The target is ribosome hibernation promoting factor from a candidate division Zixibacteria bacterium.

Target sequence: MELRITGRRLDLTPEIKDYAETAVAGLDRFFDKIIDTHLILEVEKHRMRAELSVSVHGQQLIAHAETDDLYISIDDVVDKMQRQLKKYNAKMKDYRGMTDEEKKNLAMKLTEEIRENQDQL

Starting nanobody, numbered sequentially along the chain: QVQLAETGGGLVQPGGARTLSCAASESIEGIFATGWYRQAPGKPRELVAEIFRKDVTAYGDSLKGRFTISRDNAANTVNLQMNNLAPEDTALYYCNAVLKRNNWDLAYWGQGTQVTVSS

In silico complex, binder last:
């Protein structure tokens, strides 16, 4: 799993980078098909925003969190992504016996459904 | 009510350095964000740097590297180190503090300290 971290207006100190890398790496313990991750950290109107996108089976899951504390926002966005990945994996497991083409089509449908539902959180 | 006092302004030669200091009447550790803004004649006030809880910092565009914000809890000040100053950095520099109260952001401003980069 490869992690990219982008700071918008924020100074990405080694402390912030190390914290984020540790938090995101925890996803690997449960989800071995993660290819790429991108964490965007930003200050907007004195709110600390974190956006995490994760690539699975050629599709992308996205989660957002925003609090008064950057480290809490990182924790929250990882927790939200973990919940999305659990839903994704549970659905993929329920359709064992599919062809590779069917799995790709299901992955696309599931990631879109999960993204649409998370925009309401 | 938070009172803010800026010090450290003055005349500086191009390429020079200067440290601005902002002293607060309340503990800086209890303040959500403390920062520096500047306003040059005929221009809007712009962000220079902010420091938040846990020393999270943010800078205005192209100022990172030349300008560094830090908090000194023992002195109860927020300091702005400015290096390699140029005439374009000439401005009135303001300290700002933001407190969070029951879903309200309360902002307090100092009177400002002038930094002038000459020749």
């Amino acid at each position: 799993m490869e992690l990219r971290i982008t700071g918008r207006r924020l100074d990405l100190t080694p402390e912030i980078k190390d914290y984020a890398e540790t938090a995101v790496a925890g996803l690997d313990r449960f989800f071995d098909k993660i290819i790429d991750t991108h964490l965007i950290l930003e200050v907007e109107k004195h709110r600390m925003r974190a956006e995490l996108s994760v690539s699975v089976h050629g599709q992308q899951l996205i989660a957002h969190a925003e609090t008064d504390d950057l480290y809490i926002s990182i924790d929250d966005v990882v927790d939200k992504m973990q919940r999305q990945l659990k839903k994704y994996n549970a659905k993929m497991k329920d359709y064992r016996g599919m062809t590779d083409e069917e799995k790709k089509n299901l992955a696309m449908k599931l990631t879109e459904e999960i993204r649409e539902n998370q925009d309401q959180l | 009510q938070v009172q803010l006092a800026e010090t450290g302004g003055g005349l500086v030669q191009p390429g020079g350095a200067r440290t601005l200091s902002c002293a607060a009447s309340e503990s800086i550790e209890g303040i959500f964000a403390t920062g520096w803004y500047r306003q040059a004649p005929g221009k809007p006030r712009e962000l220079v740097a902010e420091i938040f809880r846990k020393d999270v910092t943010a800078y205005g565009d192209s100022l990172k590297g030349r300008f560094t914000i830090s908090r000194d809890n023992a002195a109860n000040t927020v300091n702005l180190q400015m290096n390699n100053l140029a005439p374009e950095d000439t401005a009135l520099y303001y300290c700002n503090a933001v407190l969070k109260r029951n879903n309200w952001d309360l902002a307090y401003w100092g009177q400002g300290t002038q930094v002038t980069v000459s020749s």

All structures and effects on binding here are a prediction model's plausible guesses, not measurements.

## Mutant 1

The binder replacements are phenylalanine 32 to tyrosine, phenylalanine 52 to valine, lysine 54 to histidine and tyrosine 59 to phenylalanine. They are predicted to be strongly deleterious, so the starting design remains the parent. In that design, Phe32 rests against target His46 and Asp68, Phe52 covers Val43, His46 and Met48, Lys54 pairs with Asp69, and Tyr59 makes a backbone hydrogen bond to Arg9. The mutant cannot be placed reliably, but shrinking residue 52 and losing the lysine's charge are plausible costs.

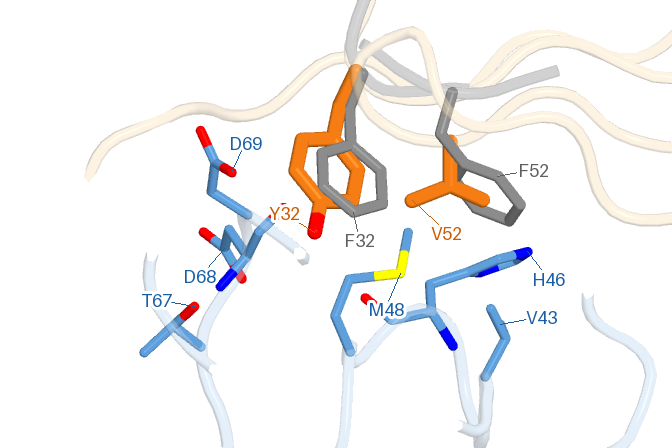
Binder replacements phenylalanine 52 to valine and phenylalanine 32 to tyrosine on the parent's pose, old side chains gray and new orange, with target residues including Val43, His46, Met48 and Asp68 in blue. Here and below, any dashes link polar atoms that lie close in one sampled model; the discussion ignores those that don't recur across predictions.

## Mutant 2

This mutant changes phenylalanine 32 to histidine, valine 98 to glutamate, aspartate 105 to phenylalanine and alanine 107 to aspartate. It comes out ahead in the prediction and becomes the parent.

Binder His32 still lies against target His46 and Asp68, and adds a hydrogen bond to the Asp68 backbone. Where Val98 only grazed His46, Glu98 hydrogen-bonds to its side chain and backbone and touches target Lys45. Phe105 settles against His46 and Asp68, replacing a marginal contact, and Asp107 forms a salt bridge with Lys45 where alanine had no lasting partner.

Binder Tyr37 gains a hydrogen bond to Lys45, while Glu50 and Phe52 trade contacts with His46 for ones with Lys45. The new acids probably suit this lysine and histidine pair, though no replacement is tested alone.

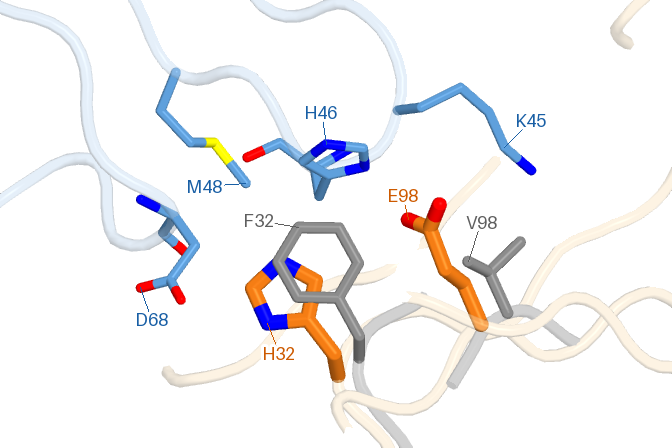
Phenylalanine 32 to histidine and valine 98 to glutamate, beside target Lys45, His46, Met48 and Asp68.

## Mutant 3

Phenylalanine 52 to arginine, lysine 54 to glutamine, asparagine 96 to glycine and aspartate 107 to glutamate are together expected to hurt badly, and the parent stays. Its Phe52 sits against target Val43, Lys45 and Met48, a spot likely to disfavor a positive charge. The replacements also remove the salt bridge to Asp69 and Asn96's hydrogen bond to Lys45, and lengthen the acid paired with that lysine. The new arrangement is uncertain.

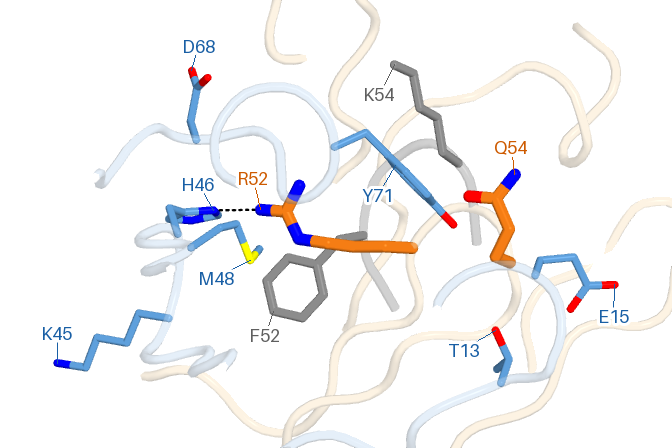
Phenylalanine 52 to arginine and lysine 54 to glutamine, with target residues including Lys45, Met48, Asp68 and Tyr71.

## Mutant 4

Here phenylalanine 52 goes to leucine, threonine 57 to valine, asparagine 96 to leucine and phenylalanine 105 to asparagine. The mutant falls far behind in the prediction and is dropped. Valine and leucine cannot supply the side-chain hydrogen bonds that Thr57 and Asn96 make to target Asp11 and Lys45, and both aromatic rings disappear. Without a dependable model of the complex, any of these losses could be responsible.

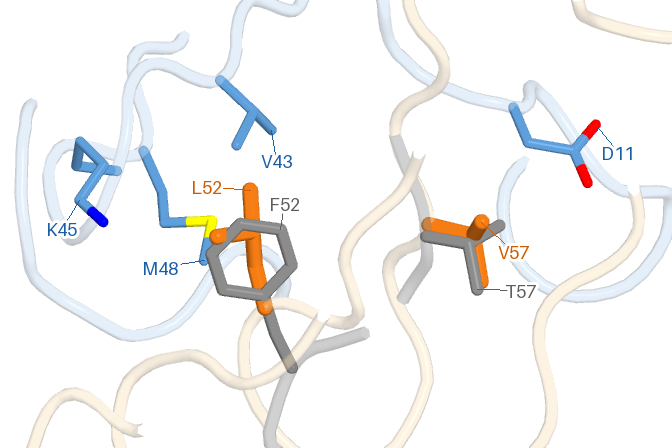
Phenylalanine 52 to leucine and threonine 57 to valine, overlaid on the parent's pose near target Asp11, Val43, Lys45 and Met48.

## Mutant 5

The replacements are phenylalanine 52 to tyrosine, arginine 53 to glycine, threonine 57 to methionine and glutamate 98 to valine. They are predicted to be highly deleterious and are not kept. Binder Arg53 has no stable target contact to lose, but the side-chain hydrogen bonds to target Asp11 and His46 are forfeited. Tyrosine may also bring an unwelcome hydroxyl near Val43 and Met48, although its placement is unresolved.

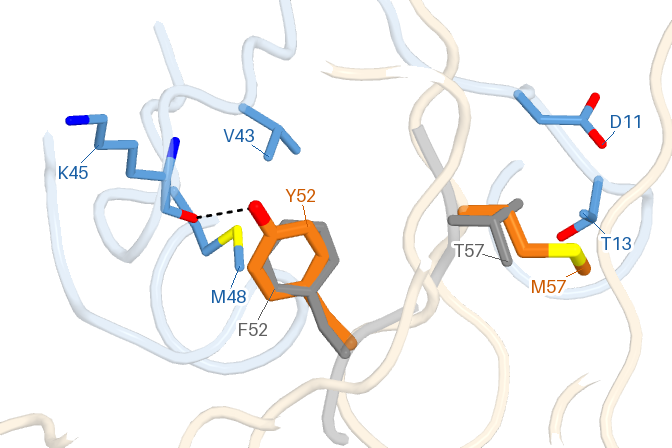
Phenylalanine 52 to tyrosine and threonine 57 to methionine, with target Asp11, Val43, Lys45 and Met48.

## Mutant 6

Combining phenylalanine 52 to leucine, tyrosine 59 to phenylalanine, asparagine 96 to lysine and aspartate 107 to serine is expected to hurt severely. The parent stands. Target Lys45 loses its partner Asp107 and would face another lysine, suggesting repulsion, though no reliable complex emerges. Binder Tyr59 bonds to target Arg9 through the backbone, which phenylalanine could in principle still do.

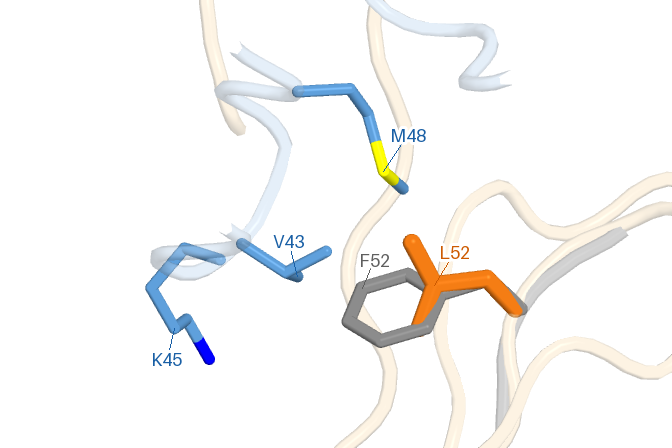
Phenylalanine 52 to leucine, superimposed on the parent's pose beside target Val43, Lys45 and Met48.

## Mutant 7

With lysine 54 to asparagine and asparagine 96 to aspartate, the mutant comes out behind in the prediction and is set aside. Binder Lys54 pairs with target Asp69 and lies along Tyr71, whereas the shorter, neutral asparagine hardly reaches either. Asp96 turns a hydrogen bond with target Lys45 into a salt bridge, but binder Glu50 loses its own bridge to that lysine, and His32 its bond to the Asp68 backbone. The new bridge seems merely to substitute for an old one.

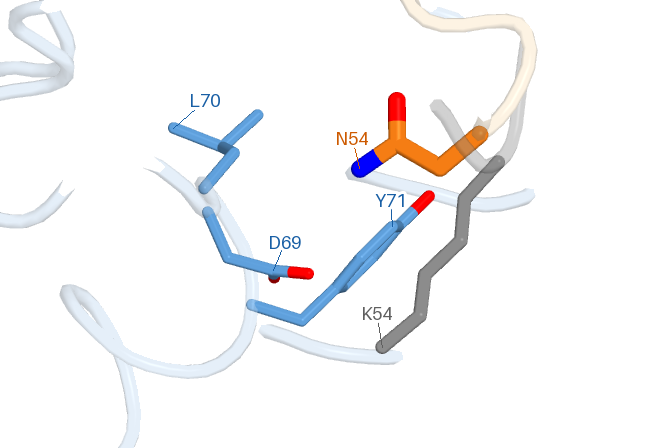
Lysine 54 to asparagine, near target Asp69, Leu70 and Tyr71.

## Mutant 8

Lysine 100 to aspartate with phenylalanine 105 to arginine is predicted to be strongly deleterious, leaving the parent unchanged. Binder Lys100 forms a salt bridge with target Asp68, so an aspartate probably turns attraction into repulsion. The ring against His46 and Asp68 also goes. Where the new side chains settle is unclear.

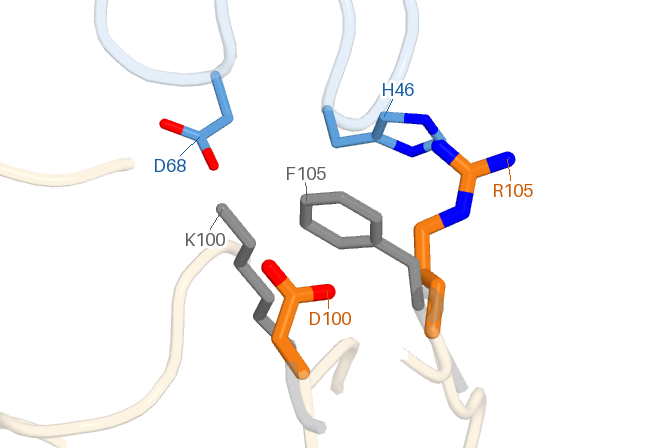
Phenylalanine 105 to arginine and lysine 100 to aspartate, on the parent's pose with target His46 and Asp68.

## Mutant 9

This mutant takes phenylalanine 52 to leucine, glutamate 98 to valine and lysine 100 to arginine. It lands far behind in the prediction and is discarded. Arginine keeps the charge that pairs with target Asp68, so the likelier costs are lost hydrogen bonds to His46 and poorer coverage of Val43 and Met48. The modelled complex is too uncertain to confirm this.

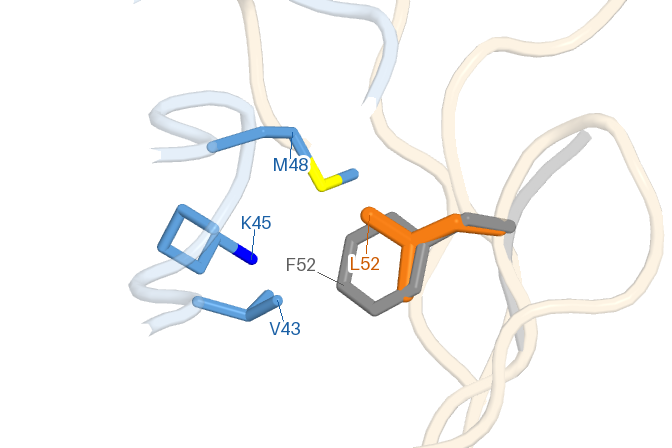
Phenylalanine 52 to leucine, laid over the parent's pose at target Val43, Lys45 and Met48.

## Mutant 10

Alanine 58 to lysine, glutamate 98 to glutamine and phenylalanine 105 to glutamine are expected to hurt greatly, and none is retained. Binder Ala58 only brushes target Arg9, which a lysine might repel. Gln98 could still hydrogen-bond to target His46 but offers no negative charge near Lys45, and Gln105 lacks an aromatic face. No trustworthy placement is available to separate these effects.

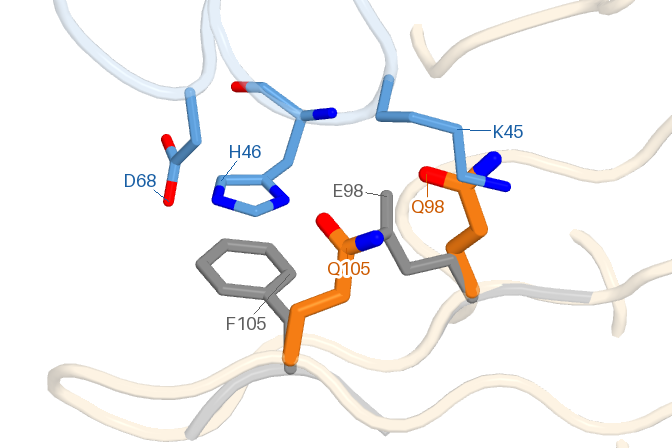
Glutamate 98 and phenylalanine 105 each to glutamine, with target Lys45, His46 and Asp68.

## Mutant 11

The replacements are arginine 53 to lysine, glutamate 98 to lysine and phenylalanine 105 to methionine. The set is predicted to be deleterious, so the parent continues. Lys98 would put a positive charge where glutamate meets target Lys45 and His46. Methionine may preserve some of Phe105's packing, perhaps making this setback milder than the preceding one, but the geometry is in doubt.

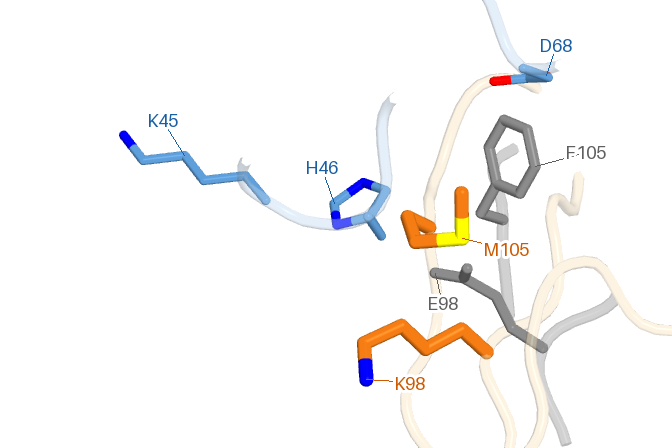
Glutamate 98 to lysine and phenylalanine 105 to methionine, with target Lys45, His46 and Asp68.

## Mutant 12

Changing glutamate 98 to tryptophan and phenylalanine 105 to serine puts the mutant far behind in the prediction, and it is dropped. Both parent residues contact target His46. Tryptophan cannot accept hydrogen bonds as glutamate does, and serine is much smaller than the ring it replaces. The binder finds no convincing position, plausibly because its hold on His46 is disrupted.

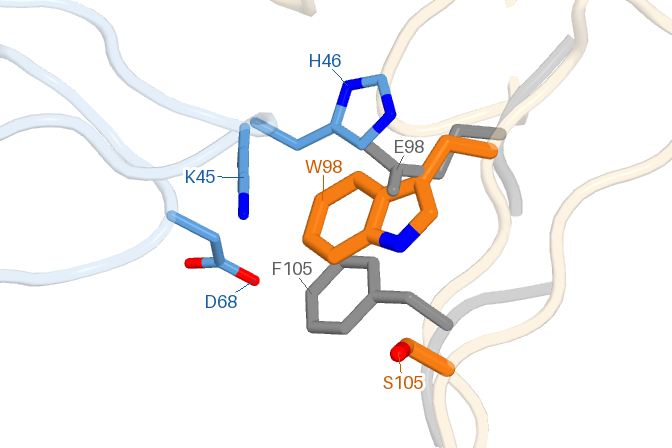
Glutamate 98 to tryptophan and phenylalanine 105 to serine, with target Lys45, His46 and Asp68.

## Mutant 13

Valine 56 to isoleucine, arginine 101 to isoleucine and tryptophan 104 to threonine are together predicted to be beneficial and pass into the parent. Binder Ile56 touches target Leu70 as valine did, and positions 101 and 104 have no persistent target contact before or after. His32 loses its hydrogen bond to the target's Asp68 backbone. These contacts do not explain the gain.

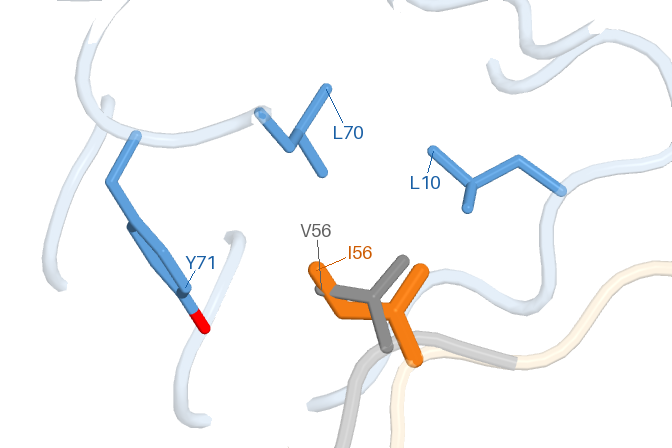
Valine 56 to isoleucine, near target Leu10, Leu70 and Tyr71.

## Mutant 14

Threonine 57 to arginine with asparagine 103 to glycine is expected to help, and both carry forward. Binder Arg57 keeps the backbone hydrogen bond to target Asp11 while giving up threonine's additional bond, and position 103 still has no regular target partner. Binder Ile56 now reaches target Ile16, while Tyr37 stops leaning on Lys45. The added nonpolar contact may contribute, as may a positive charge near Asp11, although Arg57 shows no salt bridge.

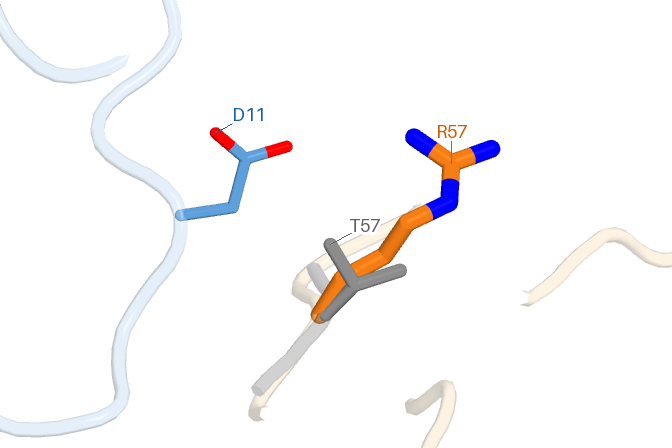
Threonine 57 to arginine, beside target Asp11.

## Mutant 15

Here alanine 33 goes to glycine, asparagine 96 to tryptophan and leucine 106 to isoleucine. The mutant comes out ahead in the prediction and becomes the parent. Binder Trp96 lies against target Lys45 in place of asparagine's hydrogen bond, while positions 33 and 106 remain without consistent target contacts.

Binder Tyr37 regains its packing against Lys45, Glu50 exchanges its salt bridge there for simple contact, and Glu98 loses touch with that lysine. His32 recovers its bond to the target's Asp68 backbone. Aromatic rings around lysine's long side chain are a plausible source of the gain, but the other replacements may share the credit.

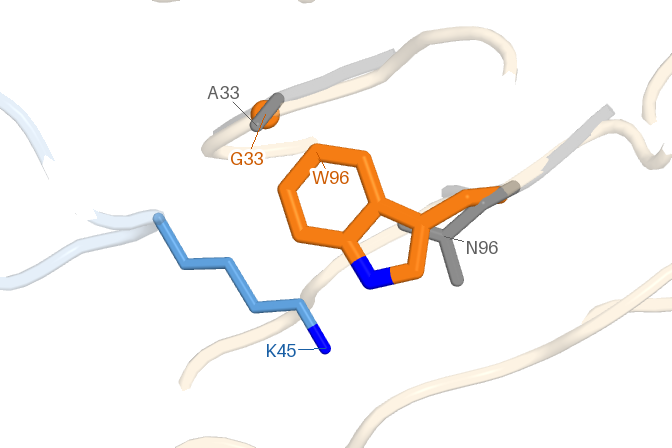
Asparagine 96 to tryptophan and alanine 33 to glycine, with target Lys45.

## Mutant 16

The replacements are phenylalanine 52 to valine, isoleucine 56 to phenylalanine, arginine 57 to glycine and tryptophan 96 to tyrosine. They are predicted to be strongly deleterious and are not adopted. Smaller residues at 52 and 96 may leave target Lys45 less enclosed, Phe56 may crowd Ile16, Leu70 and Tyr71, and glycine may loosen the backbone paired with Asp11. This reading rests on the parent, since the mutant's orientation is unsettled.

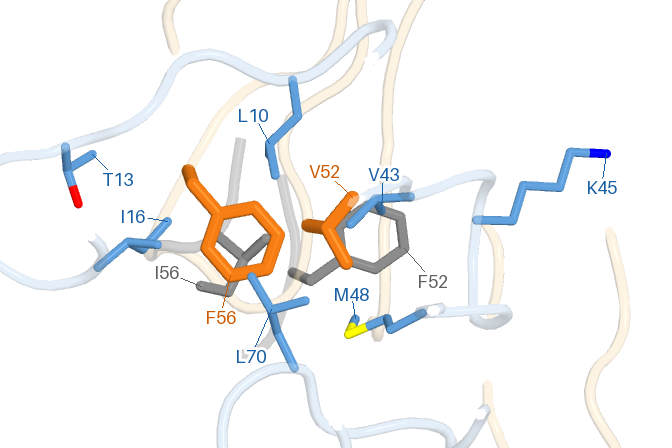
Isoleucine 56 to phenylalanine and phenylalanine 52 to valine, with target residues including Ile16, Val43, Lys45, Met48 and Leu70.

## What the predictions favor

The best design is mutant 15, which also carries the replacements of mutants 2, 13 and 14. It comes out far ahead of the start in the prediction, with a confidently modelled interface.

Final sequence: QVQLAETGGGLVQPGGARTLSCAASESIEGIHGTGWYRQAPGKPRELVAEIFRKDIRAYGDSLKGRFTISRDNAANTVNLQMNNLAPEDTALYYCWAELKINGTFIDYWGQGTQVTVSS

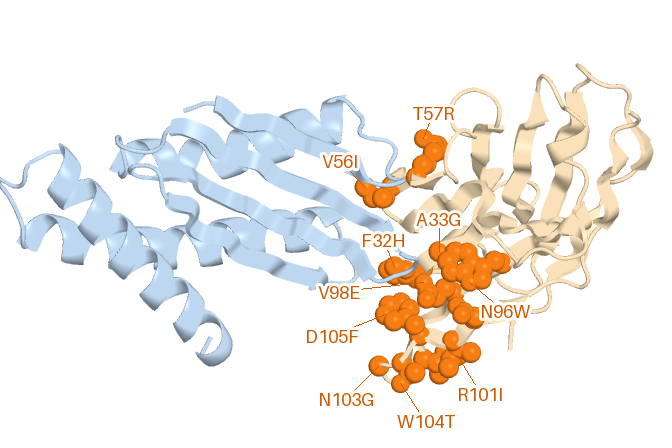
The final complex, target pale blue and binder pale orange, with side chains that differ from the start as orange spheres.

The predictions favor surrounding target Lys45 and His46 with aromatic and acidic side chains. Binder Tyr37, Glu50, Phe52 and Trp96 enclose Lys45 while Asp107 pairs with its charge, and Phe52 also covers target Val43 and Met48. Binder Glu98 hydrogen-bonds to His46, with the rings of His32 and Phe105 alongside.

The target's acids are matched by lysines: binder Lys54 with Asp69, Lys100 with Asp68 and Lys64 with Asp11. A branched aliphatic residue at binder position 56 suits target Ile16, Leu70 and Tyr71, and the backbones of binder residues 57 and 59 pair with Asp11 and Arg9.

The predictions disfavor positive charge at binder positions 96 and 98, removing the lysine at 54 or 100, and replacing Phe52, Glu98, Phe105 or Asp107. Every mutant that alters Phe52 falls far behind, even with leucine or tyrosine. Because replacements always come in groups, each of these single-position preferences remains an inference.